# Fitting a minibinder to NAD(P)H-dependent oxidoreductase subunit E

An arginine projects from a helix of the target, between a leucine-rich patch and a group of charged loop residues. The target is NAD(P)H-dependent oxidoreductase subunit E from Verrucomicrobiota, and the binder is a helical protein of 69 residues. Every structure and binding outcome described here is computed rather than measured.

Target sequence: MSFEPPPALCQQIDALVARYPQKRSAVLMVLHALQEHYGHLTLEALEWTARRLDMEPIHVDELVTFYPMFRQEPVGRLHLKICRTLSCALAGSHRLHRRLCEKLGLDPDHRGPQTTPDGAVTVEFVECLATCDAAPVALANDRFLEKADWPTLETLITQARDAASGQSQPPSHPIPSSHSRGGSEC

Starting binder: GGPRFVRDTRLFVNAAKQAKSKEEIEDILEDFDYYIEDYLQDNGKDAFSKDQIQVLQEYSDEIARLANQ

Modelled complex:
Amino acid sequence: MSFEPPPALCQQIDALVARYPQKRSAVLMVLHALQEHYGHLTLEALEWTARRLDMEPIHVDELVTFYPMFRQEPVGRLHLKICRTLSCALAGSHRLHRRLCEKLGLDPDHRGPQTTPDGAVTVEFVECLATCDAAPVALANDRFLEKADWPTLETLITQARDAASGQSQPPSHPIPSSHSRGGSEC
Amino acid sequence: GGPRFVRDTRLFVNAAKQAKSKEEIEDILEDFDYYIEDYLQDNGKDAFSKDQIQVLQEYSDEIARLANQ
Repeated sequence: MSFEPPPALCQQIDALVARYPQKRSAVLMVLHALQEHYGHLTLEALEWTARRLDMEPIHVDELVTFYPMFRQEPVGRLHLKICRTLSCALAGSHRLHRRLCEKLGLDPDHRGPQTTPDGAVTVEFVECLATCDAAPVALANDRFLEKADWPTLETLITQARDAASGQSQPPSHPIPSSHSRGGSEC
Repeated sequence: GGPRFVRDTRLFVNAAKQAKSKEEIEDILEDFDYYIEDYLQDNGKDAFSKDQIQVLQEYSDEIARLANQ
């Protein structure tokens, strides 16, 4: 099947491209828009981007490979973003992040997102614009977690792994949206 | 950059002075070390001057002393 974004996304992308003197200058914005919509970038999405922007497919592939924010694999059902800024560091966020990586078998020194081998949990250590009394701050998908601690994260991880192993509840509509209200007040 | 980062790490010493137990101070020392390591991974092993390394060592030593009071 040929890859084609929905008409509304194509219109959004074309509007982004129109902001630039040359189509190829919009490539990072186009890749971001596709990743926001699909969750990750498939080979078909990269090829579509190349055609839309009059670029060679290998040049688009090089960009996706060089920039760590782009992912060519799906993120887990649970995507945990742990804040690394000073106020959260003072509240123990670095120890929390390292414990999280240790328990999940991930590398705490990795730059960018990491996903567990079973595909259930993605962990990322990020800059965050947290309020000063909420530290340490984390995001669980779109849900803002204040004063995040290991028992809370452990519960979320267990729930995400139980849902994946059960497979009795197919996702009703898993596509991310710009206005997701799935328990986040970000 | 680097000078602001080093100055801001003084706040870990202040947190250690306010801590209620040796365990909290040891946790703060661990957090201090990880915060510095995280900065070095983003900015390279040469991110700090010799004088800045000395300041960071002095802060580490002060937190360690507070843990042993």

That arginine is Arg95, and in the starting model the binder surrounds it with Asp27, Glu30, Asp31 and Tyr34 from its second helix. Farther along, binder Asp38 and Asp42 pair with target Arg84 and Arg111, while the binder's first helix covers target Leu86, Ala89 and Leu90. All substitutions are in the binder, and each mutant is built on the running best and compared with it.

## The aromatic side chains and their neighbours

Can phenylalanine 12 to tyrosine, with glutamine 41 to histidine, be regarded as beneficial for engaging the target? No, the pair is predicted to be detrimental. Phe12 rests against target Ala89 and Leu90, whereas Tyr12 keeps only Leu90, perhaps because a hydroxyl suits this nonpolar patch poorly. Gln41 hydrogen-bonds to target Asp109; His41 bonds to that residue's backbone and to Arg111. Binder Asp27 also loses its backbone hydrogen bond to Arg95. The starting design remains the running best.

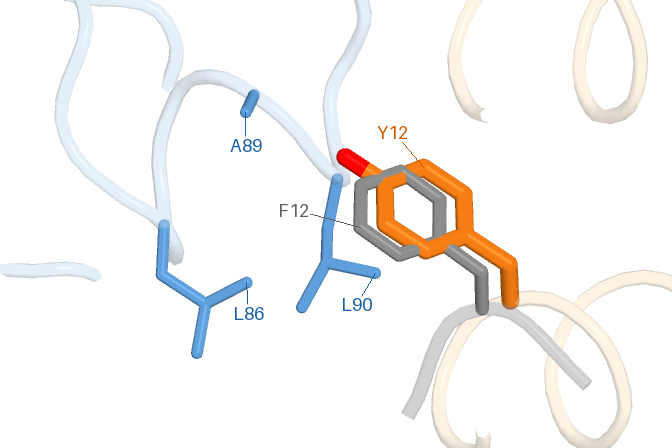
Phenylalanine 12 to tyrosine beside target Leu86, Ala89 and Leu90, with the old side chain gray, the new one orange and target residues blue. Dashes in these pictures mark polar contacts in a single prediction; the discussion ignores those that don't recur across predictions.

Is the mutant with tyrosine 35 to isoleucine and aspartate 42 to glutamate predicted to be the better binder? No, it is predicted to be far worse. Tyr35 lies against target Leu86, Ala89 and His94, and Asp42 forms salt bridges with Arg84 and Arg111. The mutant cannot be placed reliably on the target, so its contacts are unknown. Isoleucine may fail to span the surface that the ring covers, although the longer glutamate could also contribute.

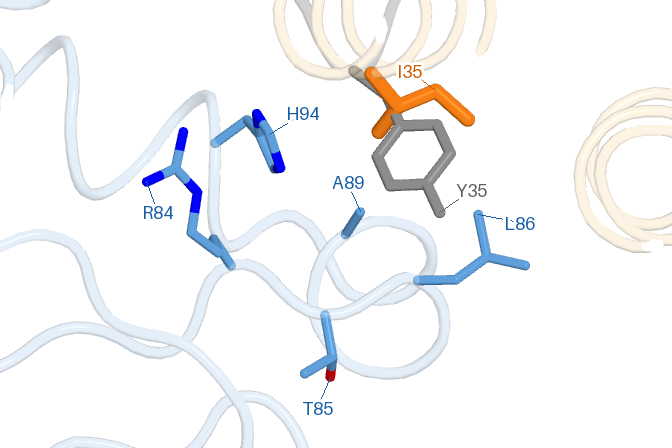
Tyrosine 35 to isoleucine, with target Leu86, Ala89 and His94.

Does changing tyrosine 34 to tryptophan and aspartate 38 to glutamine cost affinity? Yes, predicted affinity is lost. Tyr34 sits against target His94, Arg95 and Arg98, while Asp38 pairs with Arg84 and Arg111 and touches His94 and Phe125. No trustworthy arrangement emerges for the mutant, so crowding by the larger ring and loss of the negative charge are only possible explanations.

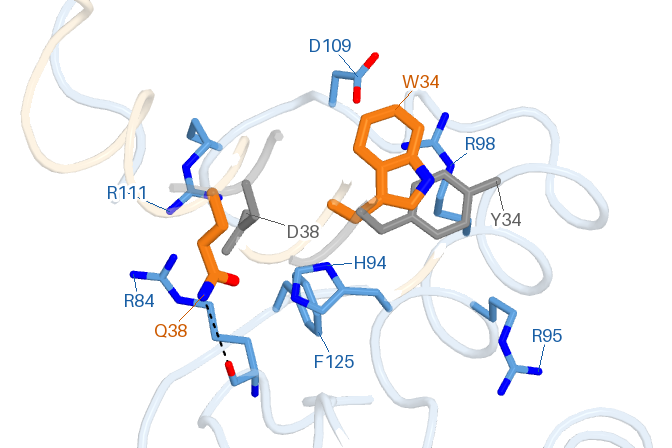
Aspartate 38 to glutamine and tyrosine 34 to tryptophan, among target Arg84, His94, Arg98 and Arg111.

Do aspartate 27 to proline, tyrosine 34 to methionine and tyrosine 35 to histidine improve complementarity? No, modelled binding worsens greatly, and the binder's position becomes uncertain. Proline cannot reproduce the salt bridge from Asp27 to target Arg95 and tends to disturb helices. Both tyrosines beside target His94 disappear as well, so no single substitution can be blamed.

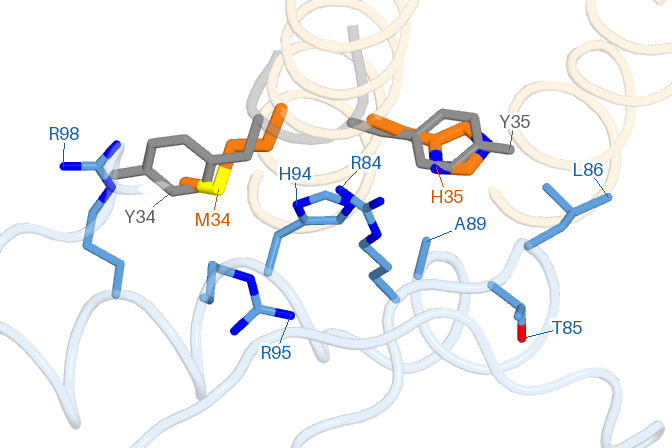
Tyrosine 35 to histidine and tyrosine 34 to methionine, near target Leu86, His94 and Arg95.

## The rim and the positions behind it

Can alanine 15 to valine, glutamate 37 to lysine and valine 55 to threonine be considered beneficial? Yes, together they are predicted to help. Ala15 has no lasting contact, but the larger Val15 reaches target Leu90, plausibly extending the nonpolar interface. Position 37 trades a salt bridge with target Arg98 for one with Asp109, although the lysine lies near Arg98's like charge. Position 55, in the third helix, has no consistent contact in either form. Binder Asp31 also gains contact with target Gly92 and a hydrogen bond to the Arg95 backbone. All three substitutions enter the running best, their separate contributions unknown.

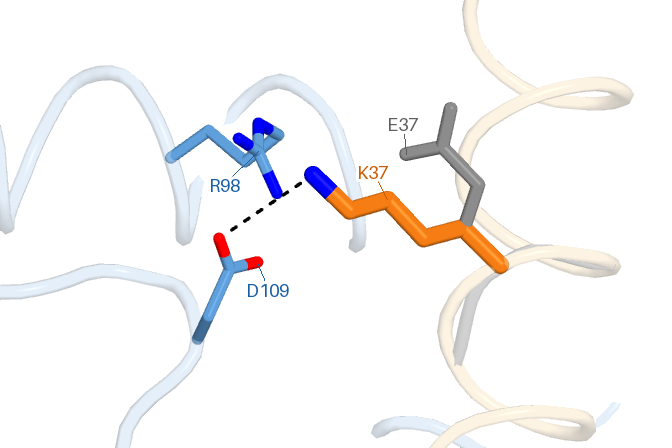
Glutamate 37 to lysine, with target Arg98 and Asp109.

Is the mutant with isoleucine 28 to threonine and leucine 40 to glutamine expected to bind better? Yes, it is predicted better, and both substitutions are carried forward. These second-helix positions become more polar, but neither steadily touches the target before or after, and binder Asp31 loses its newly gained contacts. The contacts do not explain this improvement.

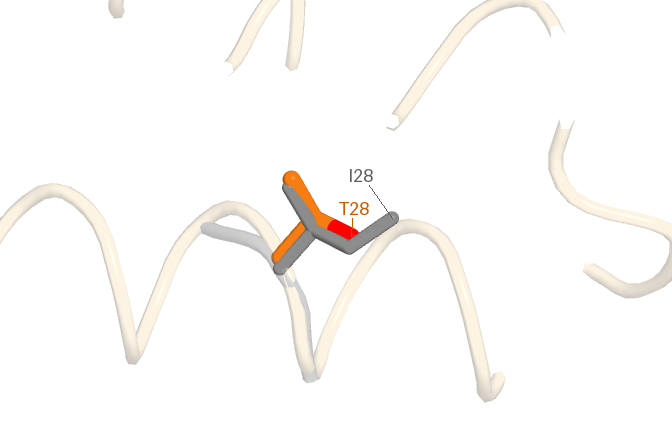
Isoleucine 28 to threonine, with no target residue near enough to be drawn.

## The leucine patch and the surface around target His94

Does the mutant with phenylalanine 12 to lysine and tyrosine 35 to histidine lose affinity? Yes, the computed loss is large. The original rings together cover target Leu86, Ala89, Leu90 and His94. A charged chain and a smaller, polar ring probably suit that surface poorly, but the modelled placement is too doubtful to show their contacts.

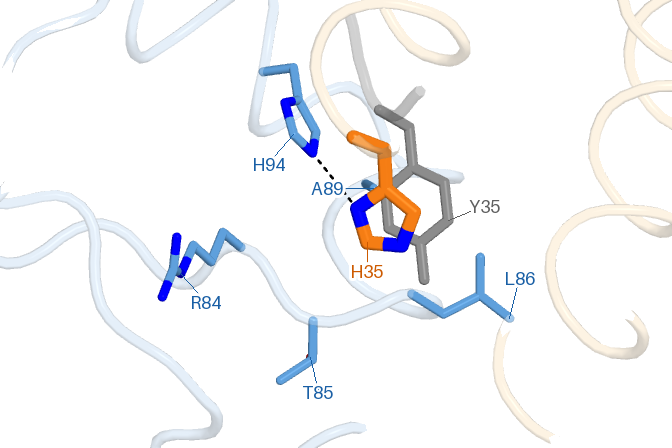
Tyrosine 35 to histidine, beside target Leu86, Ala89 and His94.

Do leucine 11 to arginine and tyrosine 34 to phenylalanine improve the fit at the interface? No, predicted binding worsens. Arg11 still touches target Leu86 and Leu90, but brings a charge to nonpolar neighbours. Phe34 keeps the ring's contacts with target His94, Arg95 and Arg98 while giving up the hydrogen bond that Tyr34 makes to Arg98 in the running best. Either change may outweigh a new hydrogen bond from binder Gln41 to the backbone of target Asp109.

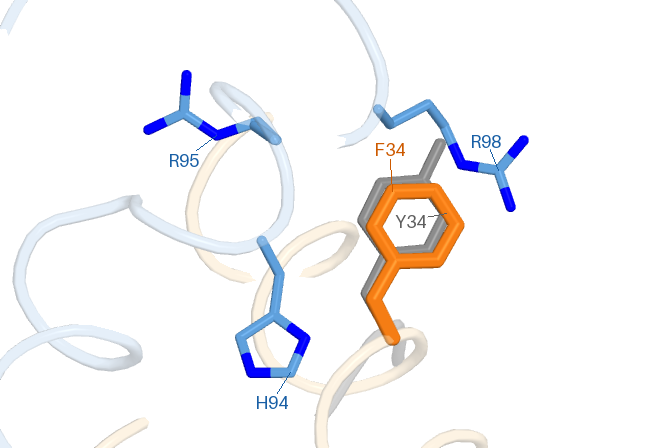
Tyrosine 34 to phenylalanine, with target His94, Arg95 and Arg98.

Can leucine 11 to phenylalanine, with phenylalanine 12 to histidine, be regarded as helpful? No, the pair is predicted to be strongly detrimental. Phe11 meets target Leu86 and Leu90 just as leucine does, while His12 keeps Leu90 but loses Ala89. Poorer nonpolar coverage at position 12 is a reasonable inference, though extra bulk at 11 may matter too.

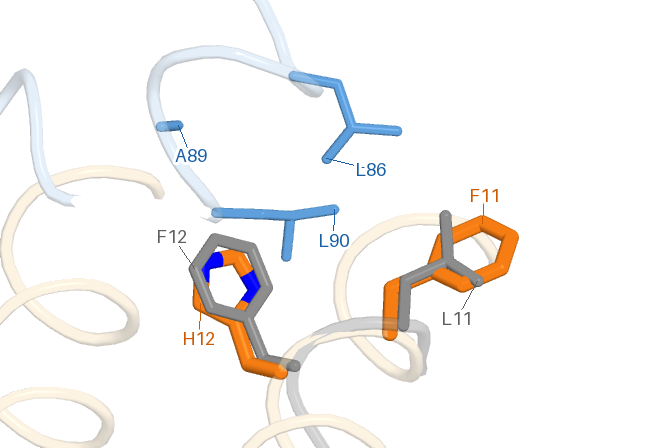
Phenylalanine 12 to histidine and leucine 11 to phenylalanine, with target Leu86, Ala89 and Leu90.

Do tyrosine 34 to glutamine and aspartate 38 to methionine give the better binder? No, this mutant is predicted worse. Gln34 retains contact with target His94 and a hydrogen bond to Arg98, but no longer lies along Arg95 and Arg98. Met38 touches target Arg84 and His94 without the aspartate's salt bridges to Arg84 and Arg111. The remaining contacts apparently cannot make up for the missing ring and charge.

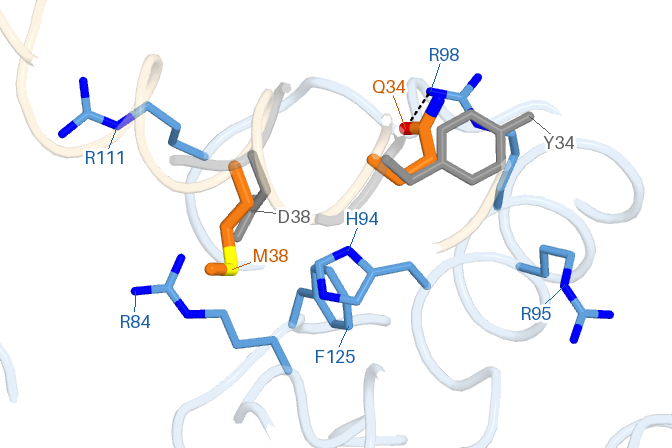
Aspartate 38 to methionine and tyrosine 34 to glutamine, among target Arg84, His94, Arg98 and Arg111.

Does changing glutamate 30 to valine and tyrosine 35 to alanine reduce affinity? Yes, predicted affinity falls sharply. Val30 preserves the glutamate's contact with target Arg95, but Ala35 hardly reaches Leu86, Ala89 and His94. Binder Phe12 picks up contact with Leu86, and Val15 loses Leu90. The space vacated by the tyrosine is the likelier cause, although it is not tested alone.

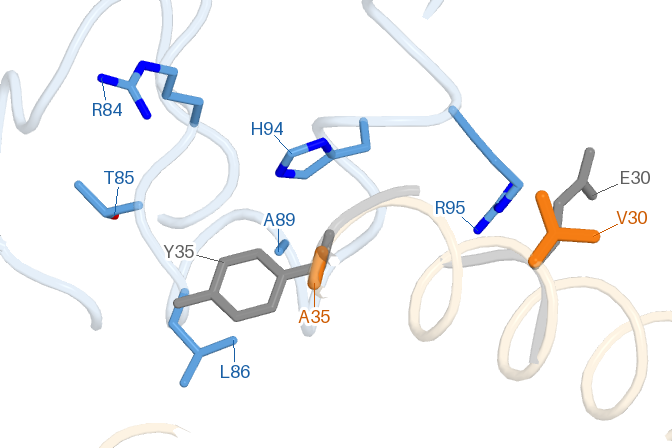
Tyrosine 35 to alanine and glutamate 30 to valine, near target Leu86, Ala89, His94 and Arg95.

## The charged residues facing the second helix

Do lysine 37 to asparagine and glutamine 41 to leucine improve complementarity? Yes, modelled binding improves, and both join the running best. Asn37 replaces the salt bridge to target Asp109 with a hydrogen bond and removes the positive charge beside Arg98. Leu41 gives up the glutamine's hydrogen bonds to target Asp109 and Arg111 and instead nestles against both residues. Relief of repulsion and added nonpolar contact could each contribute, since even charged side chains offer carbon surface.

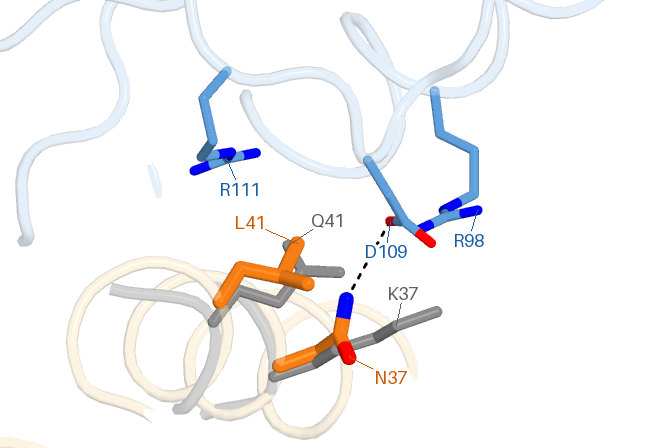
Glutamine 41 to leucine and lysine 37 to asparagine, with target Arg98, Asp109 and Arg111.

Can glutamate 30 to alanine and glutamine 40 to leucine be counted as beneficial? No, they are predicted to be essentially inconsequential, and neither is kept. Ala30 still touches target Arg95, and position 40 remains without a steady partner on the target. Glu30 forms no salt bridge to the target in the running best, which may explain why its charge seems dispensable.

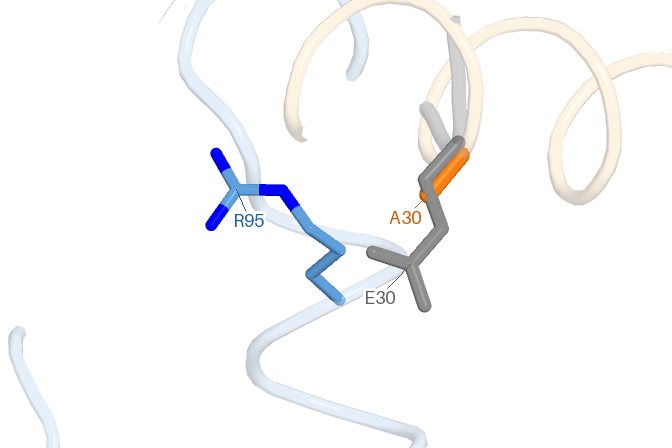
Glutamate 30 to alanine, beside target Arg95.

Is the mutant with aspartate 31 to asparagine, asparagine 37 to glutamate and leucine 41 to lysine the better binder? No, it is predicted far worse. Asn31 loses the salt bridge to target Arg95, though it touches Gly92 and Arg95 and bonds to the latter's backbone. Glu37 leaves target Asp109 to pair with Arg98, while Lys41 pairs with Asp109 close to the positive Arg98 and Arg111. Elsewhere, binder Glu30 gains a salt bridge to Arg95, Asp27 loses its backbone hydrogen bond there, and Asp38 loses contact with target Phe125. Repulsion at 41 and the lost charge at 31 may outweigh the new pairings.

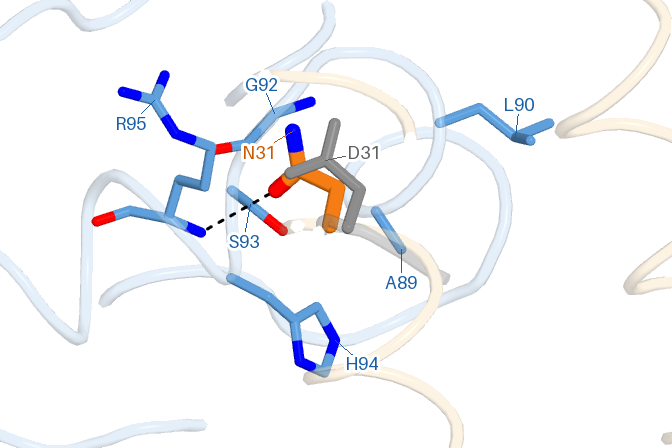
Aspartate 31 to asparagine, near target Gly92, His94 and Arg95.

Does the mutant with phenylalanine 12 to histidine and aspartate 42 to leucine lose affinity? Yes, a large loss is predicted. His12 again keeps target Leu90 without Ala89. Leu42 avoids the aspartate's like-charge approach to target Glu127, but exchanges salt bridges with Arg84 and Arg111 for simple contact with Arg111. That arginine also loses its salt bridge with binder Asp38 and its contact with Leu41, suggesting that both the charged and nonpolar regions suffer.

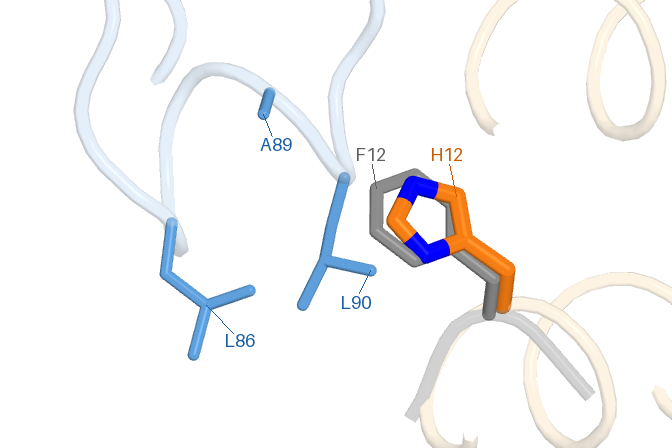
Phenylalanine 12 to histidine, with target Leu86, Ala89 and Leu90.

## The whole interface

The best design overall carries alanine 15 to valine, isoleucine 28 to threonine, glutamate 37 to asparagine, leucine 40 to glutamine, glutamine 41 to leucine and valine 55 to threonine. It is predicted to bind far better than the start, and its interface is modelled with confidence.

Final binder: GGPRFVRDTRLFVNVAKQAKSKEEIEDTLEDFDYYINDYQLDNGKDAFSKDQIQTLQEYSDEIARLANQ

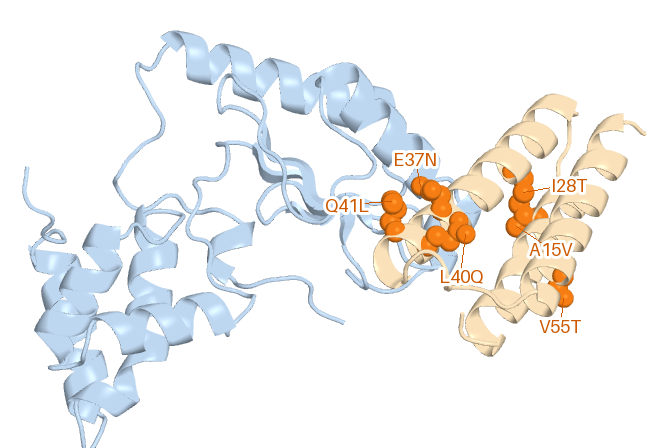
The final complex, with the target pale blue, the binder pale orange and side chains that differ from the start as orange spheres.

What does this target want from a binder? Because substitutions always come in groups, preferences at single positions are inferences. The predictions favor nonpolar binder residues Leu11, Phe12 and Val15 over the target's leucine patch, with Tyr34 and Tyr35 around target His94. They favor aspartates at binder positions 27 and 31 for target Arg95, and at 38 and 42 for Arg84 and Arg111. Amid the mixed charges near target Asp109, they favor neutral side chains: a hydrogen-bonding asparagine at 37 and a leucine at 41. Position 30 appears more forgiving.

The predictions argue against polar or charged replacements for Phe12, smaller side chains at 35, replacing Tyr34, removing the arginine-facing aspartates, and putting a positive charge at 11 or 41.